# Fitting a minibinder to a bacterial helix-turn-helix protein

A phenylalanine on one of the target's helices offered an aromatic landmark in a site that also spanned loops and an exposed strand edge. The target was a bacterial HTH cro/C1-type domain-containing protein, and the binder a 92-residue minibinder. Every structure and binding outcome described here was computed, not measured.

Target sequence: MPAIGAAIRELRRRRQLTTRQLAVRSGISHSTISLLERDRLSPSVDTLSAILEAMGSTLTGFFSEIGDRLPHSPFYRADDLPEIGRSDGISYRMVGINHPNRRLLMLHETYCPGADTGDAFSHKAQEAGIVLKGQVEVTVGDQARRLQAGDAYYFDSETPHRFRNAGAEPAELISAITPPTY

Starting binder: EETLKFLYYNFAGFNIFILYSSKFAKDGKLKVSFNLSKDKKTLKVSVKDKSGKEVDVTIDLEKVKEKKDGVVVEAKSKDGKDLFVFVFIYKN

This is the structural model for those sequences.
Amino acid sequence: MPAIGAAIRELRRRRQLTTRQLAVRSGISHSTISLLERDRLSPSVDTLSAILEAMGSTLTGFFSEIGDRLPHSPFYRADDLPEIGRSDGISYRMVGINHPNRRLLMLHETYCPGADTGDAFSHKAQEAGIVLKGQVEVTVGDQARRLQAGDAYYFDSETPHRFRNAGAEPAELISAITPPTY
Amino acid sequence: EETLKFLYYNFAGFNIFILYSSKFAKDGKLKVSFNLSKDKKTLKVSVKDKSGKEVDVTIDLEKVKEKKDGVVVEAKSKDGKDLFVFVFIYKN
């Protein structure tokens, strides 16, 4: 877990407050503040909010500052990746969803039978992918191909494109896009 | 014994933090899922434990974009015992 205590202390010092001054302003005892800053005590959300308010800050301000500097593992377990669902029978799992400054987007994409991205649109990127399972029909501009497991695509995303699973079985692919679009 | 936990996601142009008590996911397994509307204006965030206890939040992303300082949404489980705080910050 990130060192919330160190971030609280850094903010307090930046505001030029002693722990005793912060205690007076927040209504939280100075011993409690000292323990929180050393990660010896974990605050409730209410306690954290009161401390931040006493320093002229907010939850949004505090976490905005922390988010850019959070340490994170370069490794992801499959069951720790959030599922990102769509109404059209397509879902994603995003590699690096907690990376604050992605320059590469990589998705594990799943297409239920009949799933279809619909009307094509474009944006300034390049994208590529490889089908892992099943079949996906990929349309790029005026060209369409049914890709099977092991087949791949690579195109400039400014060209209109559409993906669909016209088959009866689920399909899966891994895609990469740069620059990221999510 | 009870500790404050949080998760961080960078998704759909937003920094998203989910704050919760460690007691909600006693065995450390917590499932988060997102559902983004087709027009990309509405995001549903769902948080589940192993038992299927669930907390859901739906946010209007256009309203978050209008707020420079971000948006905080509080949500409780159906039994009222578990508080979640969702923090949404638009990335320019």
């Amino acid at each position: 877990m990130p060192a919330i205590g160190a971030a609280i202390r850094e903010l307090r010092r930046r505001r030029q407050l002693t722990t005793r001054q912060l205690a007076v302003r927040s209504g939280i005892s100075h011993s409690t503040i000292s323990l929180l800053e050393r990660d010896r005590l974990s605050p409730s959300v209410d306690t954290l909010s009161a401390i931040l308010e006493a320093m002229g800050s907010t939850l949004t301000g505090f976490f905005s500052e922390i988010g850019d500097r959070l340490p994170h593992s370069p490794f992801y377990r499959a069951d720790d990746l959030p599922e990102i669902g769509r109404s059209d029978g397509i879902s994603y799992r995003m590699v690096g969803i907690n990376h604050p400054n992605r320059r590469l987007l990589m998705l594990h994409e799943t297409y239920c039978p009949g799933a279809d991205t619909g009307d094509a649109f474009s944006h300034k990127a390049q994208e590529a992918g490889i089908v892992l399972k099943g079949q996906v029909e990929v349309t790029v501009g005026d060209q369409a191909r049914r890709l099977q497991a092991g087949d791949a695509y690579y195109f400039d995303s400014e060209t209109p494109h559409r993906f669909r699973n016209a088959g009866a079985e689920p399909a899966e692919l891994i895609s990469a896009i740069t620059p990221p679009t999510y | 014994e009870e500790t404050l936990k949080f998760l961080y996601y960078n998704f759909a142009g937003f920094n998203i933090f989910i704050l919760y008590s460690s007691k909600f996911a006693k065995d450390g397994k917590l499932k988060v899922s997102f559902n983004l509307s087709k027009d990309k204006k509405t995001l549903k965030v769902s948080v589940k434990d192993k038992s299927g206890k669930e907390v859901d939040v739906t946010i209007d992303l256009e309203k978050v974009k209008e707020k420079k300082d971000g948006v905080v949404v509080e949500a409780k489980s159906k039994d009222g015992k578990d508080l979640f705080v969702f923090v949404f910050i638009y990335k320019n």

Initially, binder F6, F17 and L19 gathered around that phenylalanine, target F63. Binder F11 and F34 met target I84, and the binder's third strand paired with the backbone of target E83 and G85. All changes below were made to the binder.

## The binder's first strand and leading loop

Round 1 combined Y9W, F11M and K38Y, and predicted binding was reduced. Binder F11 had rested against target I84, M94 and Y182, but methionine kept only Y182. Binder W9 held target I97 while losing P82, and loop position 38 had hardly been engaged. Thinner hydrophobic packing was a likely cause, and the start remained the running best.

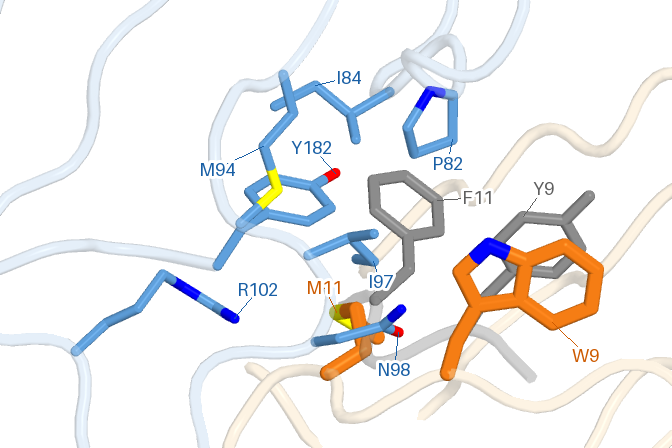
F11M and Y9W near target P82, I84, M94, I97 and Y182, with old side chains gray, new ones orange and target residues blue. Only one of the repeated predictions is pictured each time, with dashes for its possible hydrogen bonds; the text counts only contacts that most of the models share.

Round 2 brought E2D, K5L and N15E, which improved predicted binding. Binder E2 had only grazed target S42, whereas D2 made backbone hydrogen bonds with L41 and S42, and neighbouring binder T3 bonded to the backbone of target D39. Binder L5 kept lysine's contact with target M1 and added A3, a nonpolar pair suited to leucine. These gains may have outweighed placing binder E15 near the like charge of target D68. This design became the running best.

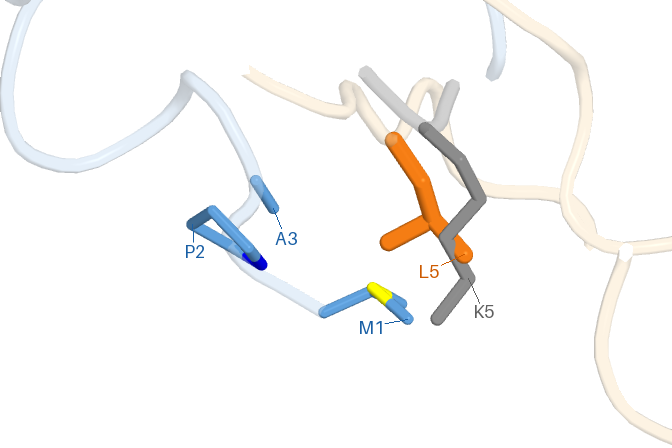
K5L beside target M1, P2 and A3.

With L5Y, F17N and V32S in round 3, predicted binding was reduced. Binder Y5 kept leucine's partners, and S32 traded packing against target P82 for a backbone bond with E83. On the second strand, N17 still reached target F63 but lost G67. A small polar amide probably covered this helix less well than a ring. The changes were dropped.

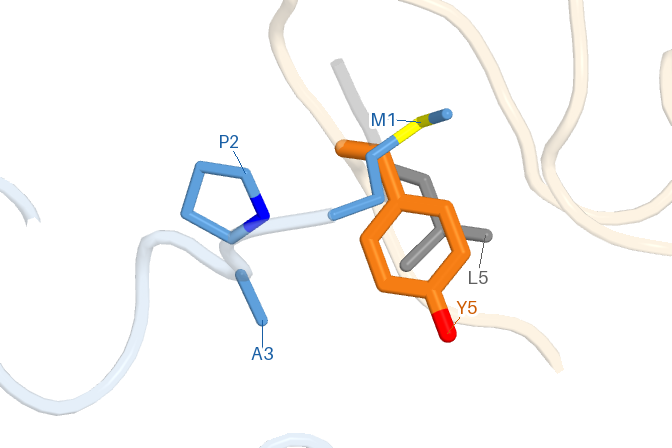
L5Y beside target M1, P2 and A3.

Round 4 tried D2E, L5Y, Y8F and K91D, and predicted binding was greatly reduced. Binder position 2 lost its backbone bonds, Y5 merely brushed target M1, and F8 retained target L70 and N98 but not G67. Reversing the charge at binder position 91 removed a salt bridge with target D68. No single loss could be blamed, and none of the changes was kept.

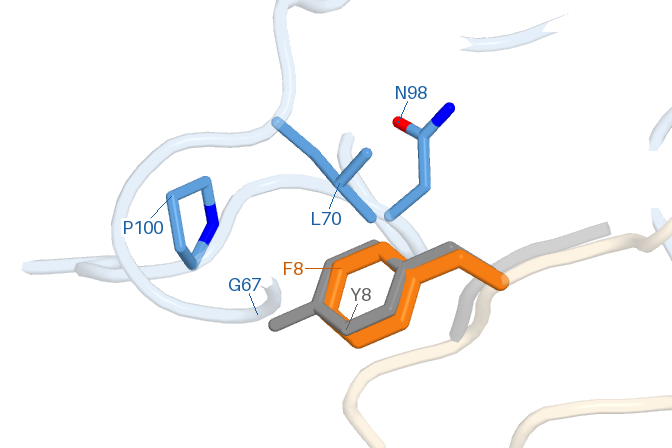
Y8F among target G67, L70, N98 and P100.

## The target's strand edge and helical face

In round 5, T3V, F34K and V72E sharply reduced predicted binding. Binder F34 had covered target P82, I84 and I97 while pairing with the backbone of E83 and G85, but lysine made no lasting contact. Binder V3 lost the hydrogen bond to target D39, and E72 set a charge against target L59. Charged groups plausibly suited neither nonpolar patch, and the running best stood.

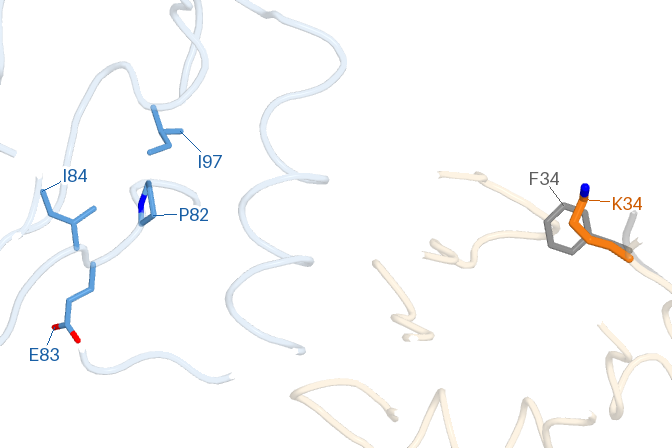
F34K with target P82, E83, I84 and I97.

Round 6 introduced L19I, K38R and I89Y, and predicted binding was reduced. Binder I19 still met target F63, Y89 still met target S64, and R38 only skimmed the surface around target D88. Binder L4 lost target S42, but the contacts gave no clear explanation. The design was set aside.

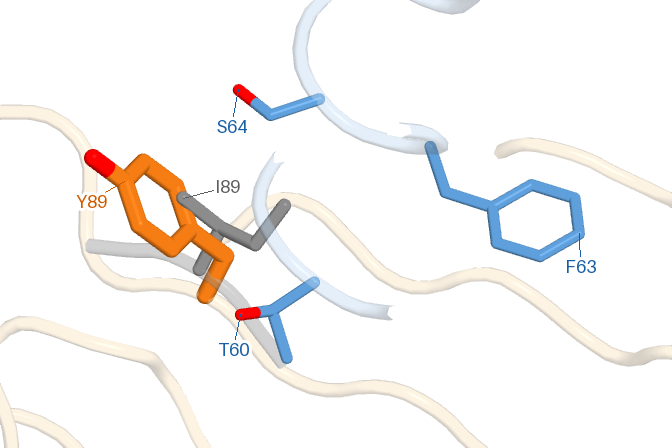
I89Y beside target T60, F63 and S64.

## Around the target's amino terminus

After L4G, S21P and V87F in round 7, predicted binding was greatly reduced. Binder L4 had nestled among target I4, S42 and P43, whereas glycine offered only a backbone bond to I4. Binder P21 lost serine's faint contact with target S42, and position 87 shifted from target T60 to L59 and F63. Glycine and proline both tend to destabilize strands, so the fold may have suffered along with the packing. Nothing was carried forward.

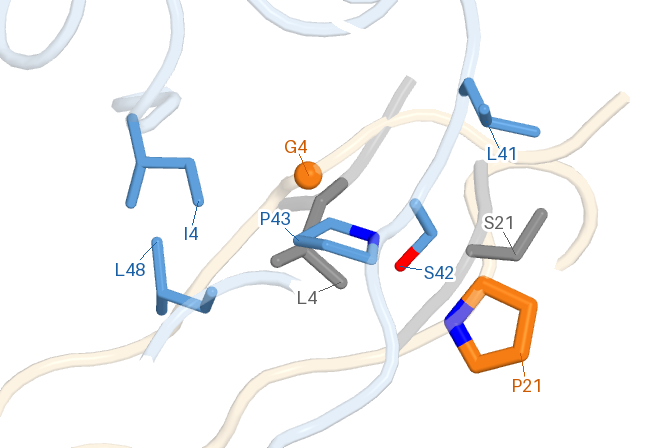
L4G and S21P near target I4, L41, S42, P43 and L48.

Round 8 combined L7H, D49S, V71I and F84L, and predicted binding was improved. Binder H7 lay against target M1 as leucine had, position 71 still only grazed target T60, and positions 49 and 84 had no stable target partner. Elsewhere, binder V32 exchanged packing with target P82 for a backbone bond to E83, and binder K91 lost its salt bridge. These shifts did not clearly explain the gain. All four changes entered the running best.

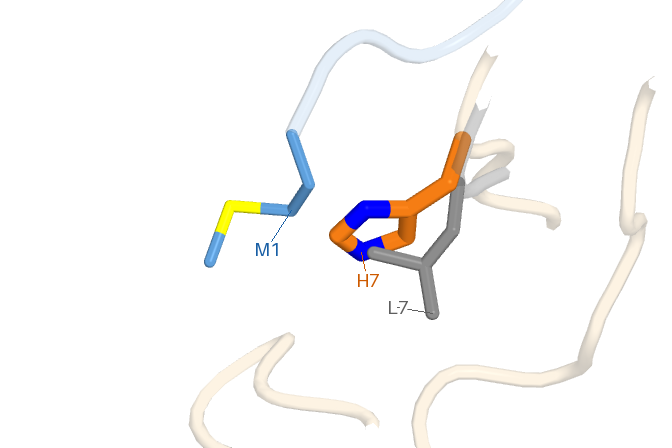
L7H beside target M1.

## The patch around target I84

Round 9 tested D2N, F11S and F34N, which greatly reduced predicted binding. Binder F11 had contacted target I84, M94, I97 and Y182, a patch that serine scarcely reached. Binder N34 preserved backbone pairing with target E83 but gave up P82 and I84, suggesting that pairing could not replace hydrophobic cover. Binder N2 also lost the bond to target L41. The running best stayed as it was.

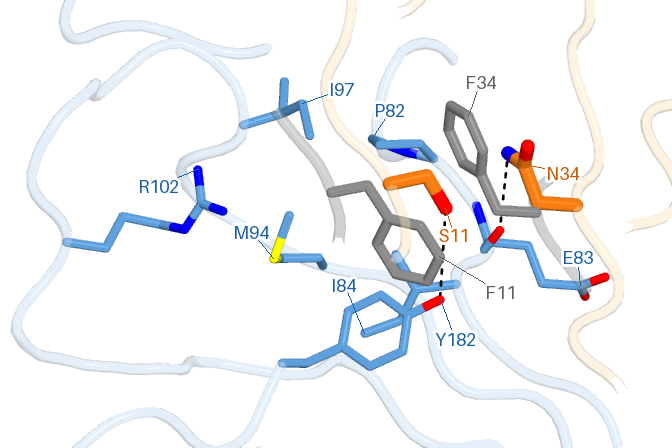
F34N and F11S among target P82, E83, I84, M94, I97 and Y182.

In round 10, D2E, F11L, F17Y and I71V reduced predicted binding and were discarded. Although hydrophobic, binder L11 held only target I84, so the ring's breadth probably mattered. Binder E2 lost the bond to target L41, Y17 gained a bond to the backbone of target F63 but left G67, and position 71 stayed marginal.

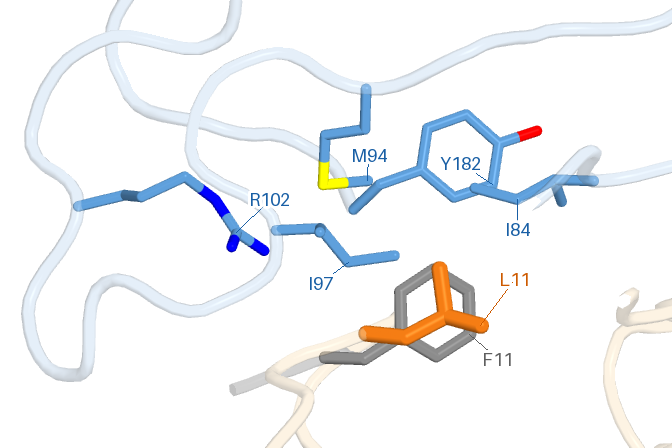
F11L facing target I84, M94, I97 and Y182.

## The helix around target D68

Round 11 made the changes E15R, L83T and Y90E, and predicted binding was reduced. Binder R15 replaced a like-charge encounter with a salt bridge to target D68 and added hydrogen bonds to S64. However, binder D2 and T3 lost their bonds to target L41 and D39. Binder positions 83 and 90 had no steady contact before or after, though polar replacements might have unsettled their strand. The changes were not retained.

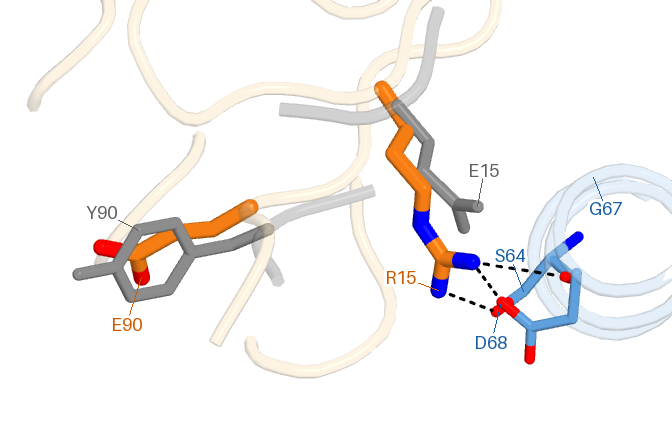
E15R and Y90E, shown with target S64, G67 and D68.

With E15K, F17Y and E66K in round 12, predicted binding was again reduced. Binder K15 formed a salt bridge with target D68, Y17 bonded to the backbone of target F63 while losing G67, and K66 stayed off the interface. The binder's leading loop once more released target L41 and D39, possibly offsetting the new charge pair. The running best held.

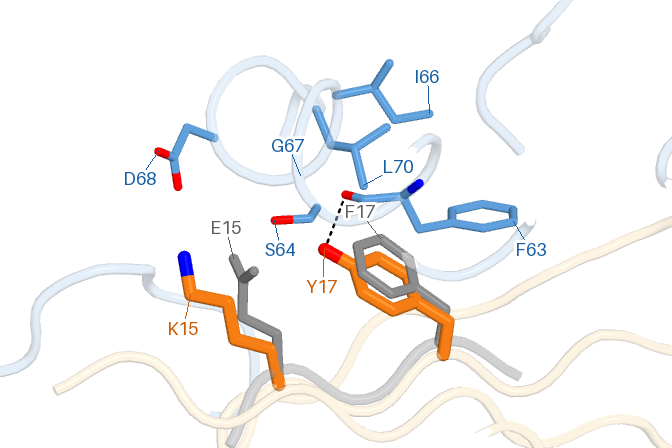
F17Y and E15K along target F63, S64, G67 and D68.

## Target P82 and the loop around I97

Round 13 brought D2F, Y8K, Y9R and F34Y, which reduced predicted binding. Binder Y34 kept phenylalanine's contacts and added target I97, while R9 gained a salt bridge to target D80 and a hydrogen bond to N98. Yet binder K8 abandoned target L70, H72 and N98 for G67, and F2 lost the bond to target L41. The losses seemed to outweigh the gains, and the design was dropped.

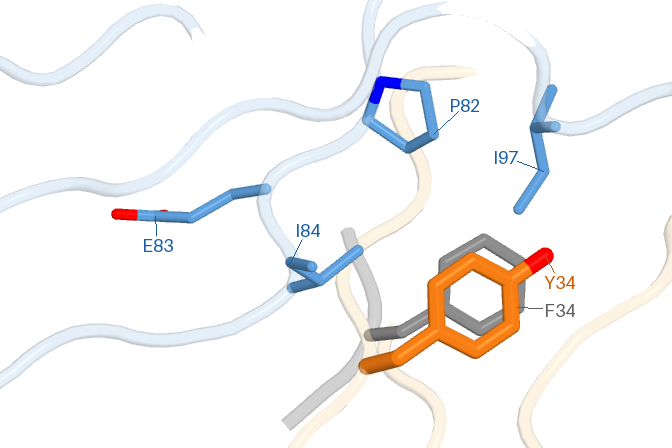
F34Y beside target P82, E83, I84 and I97.

In round 14, N10F, F17I and Y20I left predicted binding greatly reduced. The amide of binder N10 had hydrogen-bonded to the backbone of target H99 and P100. Phenylalanine kept the main-chain bonds to target I97 and R102 and touched more of the loop, but could not replace those side-chain bonds, a likely cost. Binder I17 also lost target G67, I20 lost a glancing contact with target M1, and the leading loop let go of target L41 and D39. None was kept.

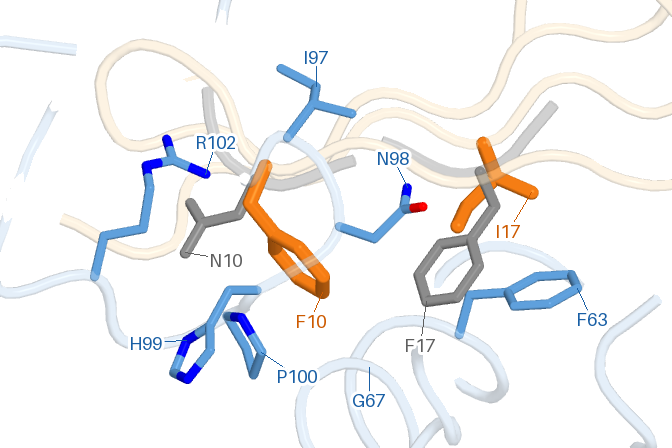
N10F and F17I with target F63, G67, I97, H99, P100 and R102.

Round 15 tried Y9F, S33N and E74I, and predicted binding was essentially unchanged. Binder F9 kept target I97 and added P82, while N33 and I74 retained their predecessors' contacts with target E83 and V45, respectively. Preserved packing may explain the tolerance. The running best was not replaced.

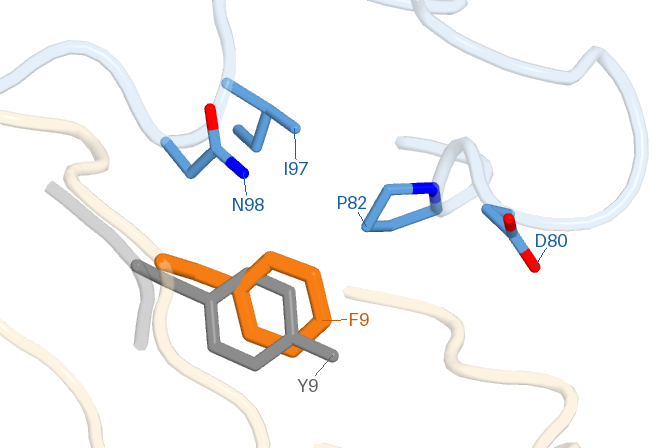
Y9F near target D80, P82, I97 and N98.

## The whole interface

The best design overall came from round 8. It carried E2D, K5L, L7H, N15E, D49S, V71I and F84L, and its confidently modelled interface had improved predicted binding over the start.

Final binder: EDTLLFHYYNFAGFEIFILYSSKFAKDGKLKVSFNLSKDKKTLKVSVKSKSGKEVDVTIDLEKVKEKKDGIVVEAKSKDGKDLLVFVFIYKN

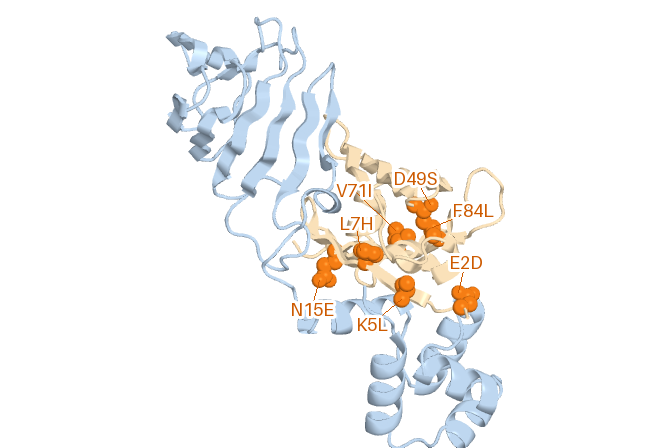
The final complex, with the target pale blue, the binder pale orange and side chains that differ from the start as orange spheres.

Because changes always came in groups, preferences at single positions remained inferences. The predictions favored phenylalanines at binder positions 11 and 34 over the target's I84 patch, and at 17 against target F63, which the never-varied binder F6 also met. They favored nonpolar leucines at binder positions 4 and 5 and tyrosine at 8. Small polar residues suited the target's loops, with binder D2 and T3 at target L41 and D39, and binder N10 at target H99 and P100.

The predictions disfavored designs that shrank or charged the interface rings, put glycine or proline in strands, or gained a salt bridge while loosening the leading loop. Overall, they favored broad hydrophobic cover flanked by hydrogen bonds to the target's backbone.